# Reading a nanobody interface, swap by swap

The target is the autoproteolytic subunit of translesion error-prone DNA polymerase V from Comamonadaceae.

Target sequence: MYSHMQPMTPIPAATALAAPLLVQFLANQVCAGFPSPAEDLGAERLDLAALLVPNPQATFFMRASGVSMVNFGINDQDILVVNKSKRPRHGLIVVAAVDGEFTVKKLYKKLGRIKLVAGNPTYPDITPKDEQTLQIWGVVTSVIKIFPA

Starting nanobody, numbered sequentially along the chain: QVQLVESGGGVVQPGRSLRLSCAASGSISSLNDMGWYRQAPGKQRELVASIDLESGSTNYADSVKGRFTISRDNSKNTMYLQMNSLKPEDTAVYYCYAIRIWTPGEPLDSQYRYWGQGTQVTVSS

Computed backbone of the complex, before any changes:
């Protein structure tokens, strides 16, 4: 029931990323503990489009649904940035389909064995059977978390 | 589709060698992994050796390390298992396998794993 919560056909990223999107990138790290005084924060420019979407023709976005990947930092309704041209390798987080049922999992690919590993112990890993189809539509390269304002 | 045909099995004495072959045919250009499993009577099929077809990295079960070597000949689409210092515990049916993972830009294939018919290896005095 939970396995089919994402579009079957990826939508490519918008073509409007031809121009850079430069944002300020501060040199100092922010401590999560006690506040410290603001000091000379040495500023650089970060090209946000180049960082997140280095290959727009191979990139699409999807919303995550459910909580099966929370231990990998992916929560319900987070936006996944997916690169369909990256080669799926052991240990990467992938958008996969087994017999047409889409899911987001971590790929285990070792010793002639494939499984799709959940990032939540209450969810089972998925081991494809020989006769099933296994599709990997892309590698999740980043996650966008949007907090309500 | 992918077809896998094994050969080279037989009956040998302990301490001797055999070389198994697996000829692959069909839509083989997009295979990800190949290797060998074996199944002794009354036991589950177990991995013996594998090779990642992109990187060439090999892996072996602990029980065969140092004795078995997996290799391939890309010009003939044939994979080999050289089995040295054979023991009675190596007696099993040996199966060649191949794995396909579909990615965008490839024709859809209906199966993710393919098996050969198996070849019997018997090690006895």
């Amino acid at each position: 029931m939970y396995s089919h919560m994402q579009p079957m056909t990826p939508i490519p990223a918008a073509t409007a990323l031809a121009a850079p999107l430069l944002v300020q990138f501060l040199a100092n790290q922010v401590c999560a503990g006690f506040p410290s005084p603001a000091e000379d924060l040495g500023a650089e420019r970060l090209d946000l489009a180049a960082l997140l979407v280095p290959n727009p023709q191979a990139t699409f976005f999807m919303r995550a649904s459910g909580v099966s990947m929370v231990n990998f930092g992916i929560n319900d309704q987070d936006i996944l940035v997916v690169n369909k041209s990256k080669r799926p390798r052991h240990g990467l987080i992938v958008v996969a389909a087994v017999d047409g049922e889409f899911t987001v999992k971590k790929l285990y690919k070792k010793l002639g064995r494939i499984k799709l590993v959940a990032g939540n112990p209450t969810y089972p890993d998925i081991t494809p059977k020989d006769e099933q189809t296994l599709q990997i539509w892309g590698v999740v390269t980043s996650v966008i978390k949007i907090f309500p304002a | 589709q992918v077809q896998l045909v094994e050969s080279g099995g037989g009956v040998v004495q302990p301490g001797r060698s055999l070389r198994l072959s697996c000829a692959a045919s069909g839509s083989i250009s997009s295979l990800n992994d190949m290797g060998w499993y074996r199944q002794a009577p009354g036991k589950q099929r177990e991995l013996v050796a594998s090779i990642d077809l992109e990187s060439g990295s090999t892996n072996y079960a602990d029980s065969v390390k140092g004795r078995f070597t997996i290799s391939r000949d890309n010009s003939k689409n044939t994979m080999y298992l050289q089995m040295n210092s054979l023991k009675p515990e190596d007696t099993a049916v040996y199966y060649c396998y191949a794995i396909r993972i579909w990615t965008p830009g490839e024709p859809l294939d209906s199966q993710y794993r393919y098996w050969g018919q198996g070849t019997q290896v018997t090690v006895s005095s």

All structures and binding outcomes here are computed predictions, and none comes from an experiment.

## 1. Tyr112→Gln

What happens when CDR3 of the starting design, our first template, takes Tyr112→Gln?

Result: Predicted affinity falls sharply. Tyr112 lies against the target's Ile114, Pro128, Lys129, Asp130 and Leu134, and its backbone hydrogen-bonds with target Asp130 and Gln132. The variant cannot be placed reliably, which suggests that a smaller, polar side chain is a poor substitute for the ring.

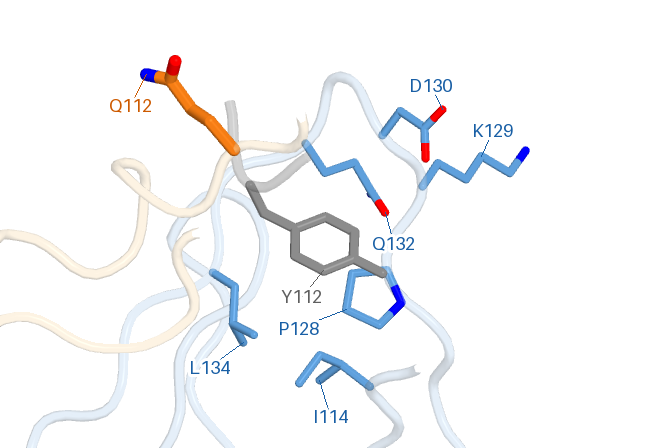
Tyr112→Gln overlaid on the earlier pose near target Ile114, Pro128 and Leu134, with the old side chain gray, the new one orange and target residues blue. Dashes in these pictures mark polar contacts in a single prediction; the discussion ignores those that don't recur across predictions.

## 2. Asn59→Gly + Ile99→Val + Ile101→Arg

How does Asn59→Gly + Ile99→Val + Ile101→Arg, spanning CDR2 and CDR3, fare?

Result: It scores far below the template, with no dependable pose. In the template, Asn59 touches target Leu111, Ile99 meets target Gly112 and Ile114, and Ile101 rests on target Leu134 and Ile136. Two swaps trim side chains and the third brings charge to a hydrophobic patch, so any could be responsible.

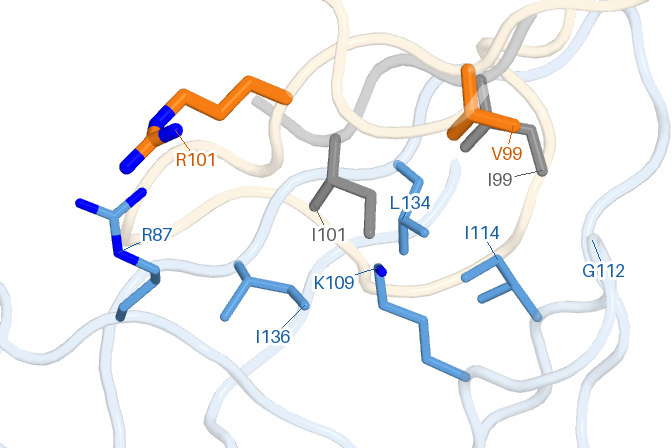
Ile99→Val and Ile101→Arg overlaid on the earlier pose, near target Ile114, Leu134 and Ile136.

## 3. Tyr97→His

Can the start of CDR3 accept Tyr97→His?

Result: The variant shows a predicted loss. Tyr97 covers target Gly112, whereas histidine makes no lasting contact. Its smaller ring may simply fall short.

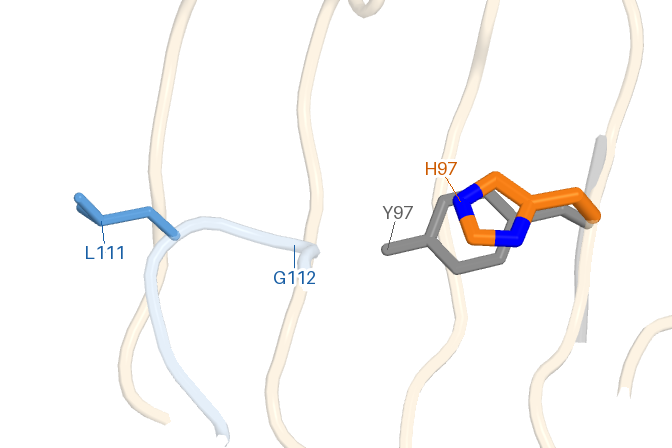
Tyr97→His beside target Leu111 and Gly112.

## 4. Gln111→Lys

What does adding a positive charge to CDR3 with Gln111→Lys do?

Result: Predicted affinity rises. Gln111 already leans against target Glu131. Lysine keeps that contact and adds a salt bridge, the likely source of the gain. This variant becomes the template.

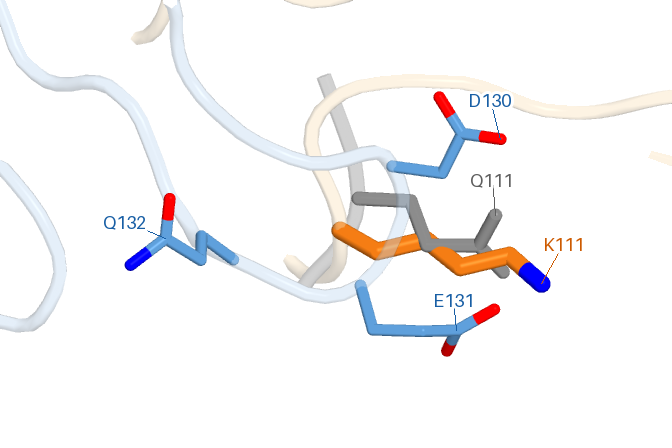
Gln111→Lys with target Asp130, Glu131 and Gln132.

## 5. Pro104→Ala

How does CDR3 respond to Pro104→Ala?

Result: The predicted loss is large. Pro104 sits against target Lys84 and Trp137. Alanine holds neither, and the binder's Trp102 also loses touch with Trp137. Proline restricts the backbone, so it may be steadying this template's loop.

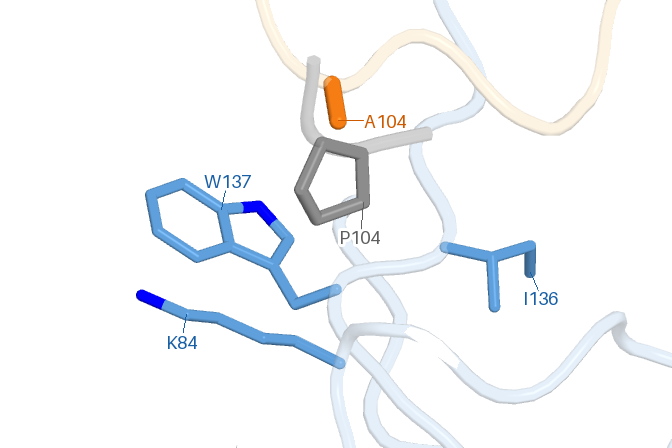
Pro104→Ala near target Lys84, Ile136 and Trp137.

## 6. Arg113→Ser

What follows from Arg113→Ser, near the end of CDR3?

Result: Predicted affinity drops steeply. Arg113 engages target Asp130 through packing, a salt bridge and a backbone hydrogen bond, while serine offers only hydrogen bonding. The neighboring Tyr112 loses its hold on Asp130 too, suggesting that arginine secures this whole stretch.

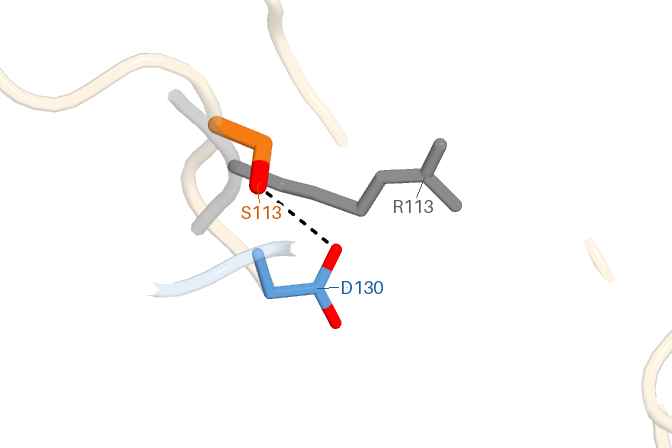
Arg113→Ser beside target Asp130.

## 7. Trp102→Leu

Where does Trp102→Leu, in the middle of CDR3, leave the design?

Result: It scores above the template and replaces it. Leucine preserves the backbone hydrogen bonds with target Leu134 and Ile136 and the contact with Gln135, though it no longer reaches Trp137.

Nearby, the binder's Thr103 gains a backbone hydrogen bond to target Gln135 and leaves Pro88, while Ile101 loses target Ile114. The smaller side chain may let the loop settle better along the target strand.

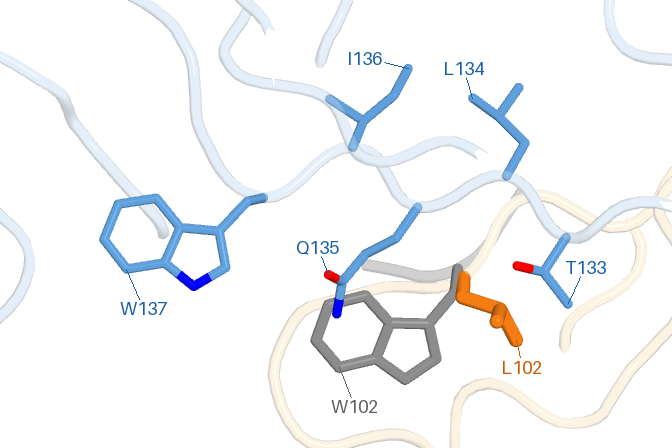
Trp102→Leu along the target strand from Thr133 to Trp137.

## 8. Gly105→Asp

What is the effect of Gly105→Asp in CDR3?

Result: Predicted affinity is about level, and the template stays. Gly105 only grazes target Gln135, and aspartate finds no consistent partner, so the new charge probably faces solvent.

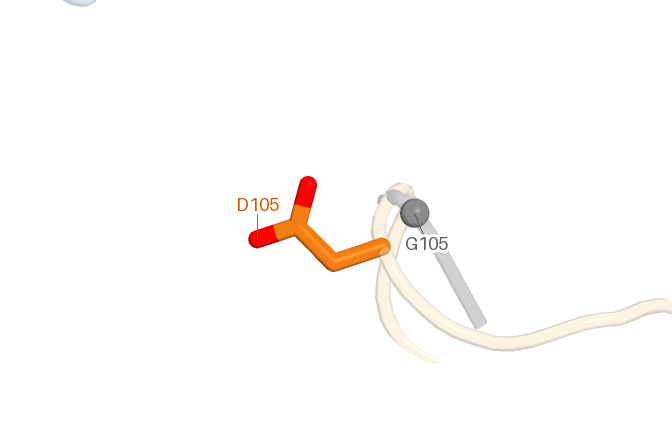
Gly105→Asp, with no target residue near enough to draw.

## 9. Ile101→Leu + Leu102→Ile + Lys111→Ser

How does the CDR3 combination Ile101→Leu + Leu102→Ile + Lys111→Ser compare?

Result: It brings a large predicted loss. Positions 101 and 102 keep their partners, but serine gives up the salt bridge to target Glu131. The pose shifts: the binder's Asn32 gains a hydrogen bond to target Lys109, while Asn59 and Tyr112 lose theirs to target Leu111 and Asp130, respectively. The missing charge and the altered branching could both contribute.

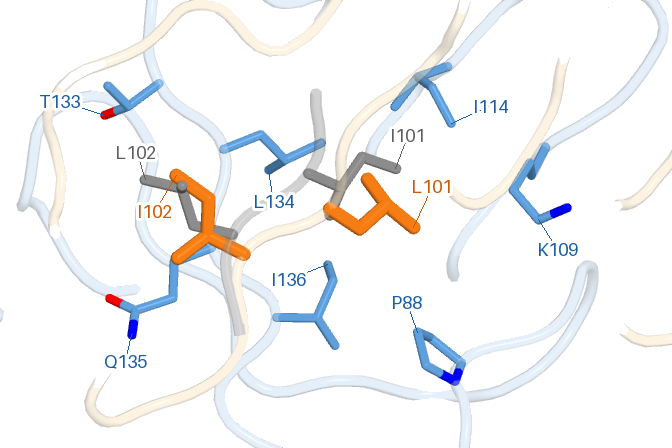
Ile101→Leu and Leu102→Ile near target Leu134, Gln135 and Ile136.

## 10. Arg100→Leu

What comes of removing a CDR3 charge with Arg100→Leu?

Result: Predicted affinity falls, and the nanobody adopts a different pose. Arg100 merely brushes target Leu134, and leucine has just as faint a contact with target Lys109. These contacts do not explain the loss.

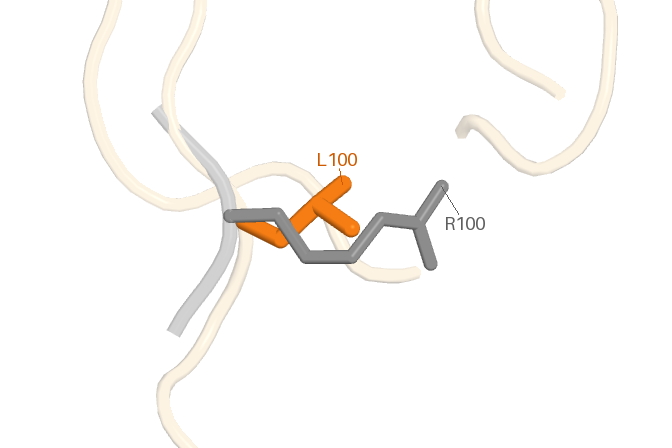
Arg100→Leu, with the old binder overlaid on the new pose and no target residue close enough to show.

## 11. Tyr112→Pro

Does a different kind of ring, Tyr112→Pro, suit CDR3?

Result: The variant scores far below the template and has no reliable placement. Proline lacks the amide hydrogen needed to donate a backbone hydrogen bond, which probably disrupts pairing with target Asp130 and Gln132. It also lacks tyrosine's reach across target Pro128 and Leu134.

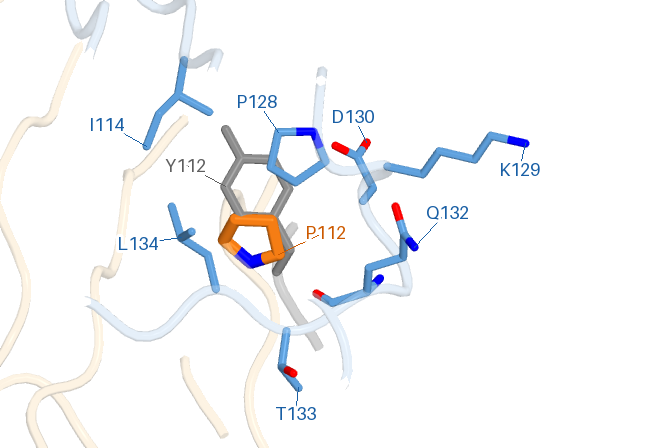
Tyr112→Pro near target Pro128, Asp130, Gln132 and Leu134.

## 12. Asp33→Gln + Pro104→Ala + Ser110→Gly

What happens with Asp33→Gln + Pro104→Ala + Ser110→Gly, across CDR1 and CDR3?

Result: This is a predicted gain, and all three swaps enter the template. Position 33 trades its salt bridge with target Lys109 for contact with target Gly112, while the binder's Asn32 picks up a hydrogen bond to Lys109. Position 110 stays peripheral. The binder's Leu47 and Glu54 lose packing against target Gly112 and Arg87, respectively.

Unlike in variant 5, Ala104 keeps contact with target Lys84 and Trp137, perhaps because the surrounding residues now differ. No single swap can be credited.

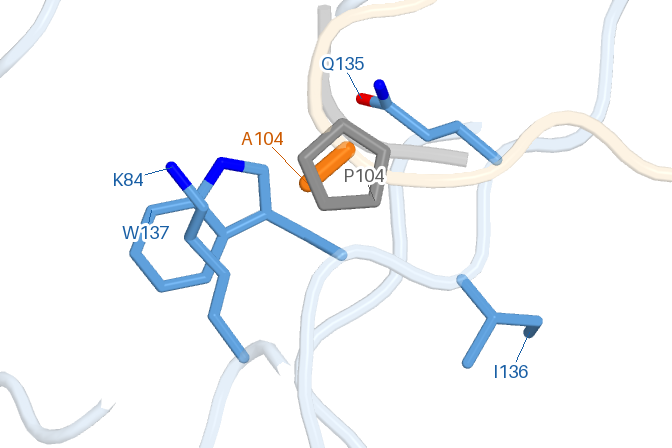
Pro104→Ala near target Lys84, Gln135 and Trp137.

## 13. Tyr112→Arg

How does a long, charged side chain do in CDR3, with Tyr112→Arg?

Result: Predicted affinity falls a long way. Arginine retains the backbone bonds and the contacts with target Pro128 and Leu134. It even adds a hydrogen bond to Pro128's backbone and a salt bridge to Asp130, although packing against Asp130 goes. The contacts alone do not account for the loss, but a flat aromatic ring may fit this surface better than a flexible, charged chain.

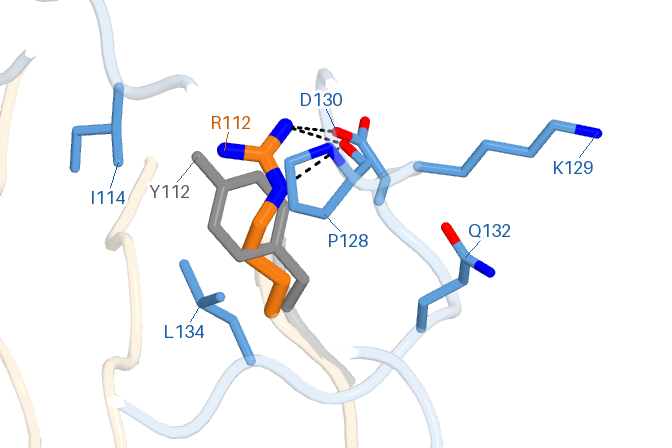
Tyr112→Arg among target Pro128, Asp130, Gln132 and Leu134.

## 14. Leu108→Phe

What does enlarging a CDR3 side chain with Leu108→Phe do?

Result: Predicted affinity hardly moves, so Leu108 stays. Leucine touches target Gln135, and phenylalanine also reaches the target's Ala97, Gly100 and Phe102. The binder's Leu102 gains contact with target Leu134, and Glu106 gains a backbone hydrogen bond to target Gln135. A wider footprint need not mean tighter predicted binding.

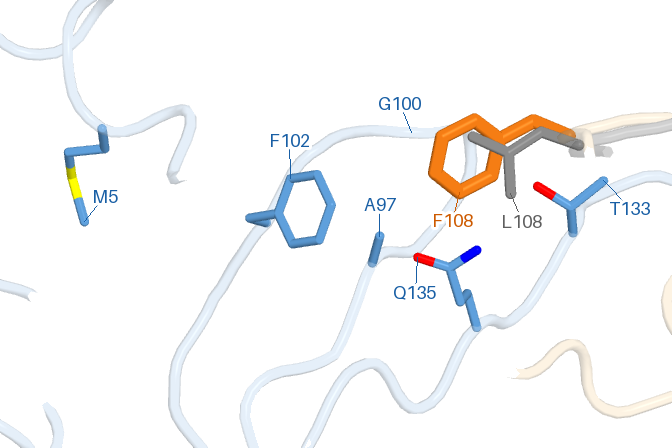
Leu108→Phe near target Ala97, Gly100, Phe102 and Gln135.

## 15. Ala104→Pro

What if CDR3 regains its proline through Ala104→Pro?

Result: The variant scores about even with the template, which keeps Ala104. Both residues contact target Lys84 and Trp137, and the binder's Leu102 adds a contact with target Leu134. This suggests that alanine is tolerated in this setting and that the other swaps drove the gain in variant 12.

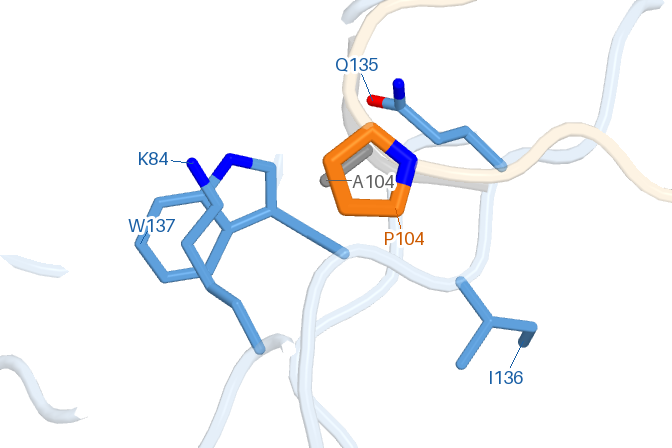
Ala104→Pro near target Lys84, Ile136 and Trp137.

## What this target wants

The best design is variant 12, carrying Asp33→Gln + Trp102→Leu + Pro104→Ala + Ser110→Gly + Gln111→Lys. It scores far above the start, and its interface is predicted with confidence.

Final sequence: QVQLVESGGGVVQPGRSLRLSCAASGSISSLNQMGWYRQAPGKQRELVASIDLESGSTNYADSVKGRFTISRDNSKNTMYLQMNSLKPEDTAVYYCYAIRILTAGEPLDGKYRYWGQGTQVTVSS

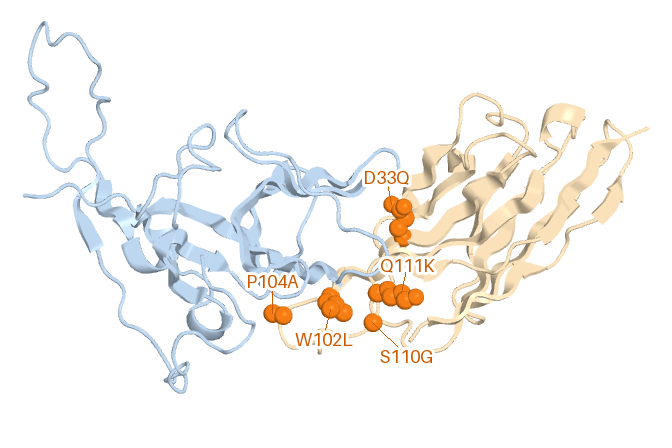
The final complex, with the target pale blue, the binder pale orange and side chains that differ from the start shown as orange spheres.

The predictions favor a binder whose CDR3 holds two neighboring stretches of the target. Along the target's Leu134–Trp137 strand, binder Ile101 supplies hydrophobic packing and position 102 pairs backbone to backbone, with leucine preferred over tryptophan. Proline at 104 fits in both settings tested, while alanine depends on context.

At the target's Pro128–Gln132 loop, the predictions favor aromatic Tyr112 flanked by positive charges: Lys111 for target Glu131 and Arg113 for target Asp130. Outside CDR3, binder Asp52 and Glu54 complement target Lys109, Glu54 also pairs with Arg87, and Asn59 meets Leu111, though none was tested alone.

The swaps to avoid, by these predictions, are glutamine, proline or arginine at binder position 112, serine at 113, histidine at 97 and leucine at 100. Adding a negative charge at 105 or bulk at 108 brings no clear predicted benefit.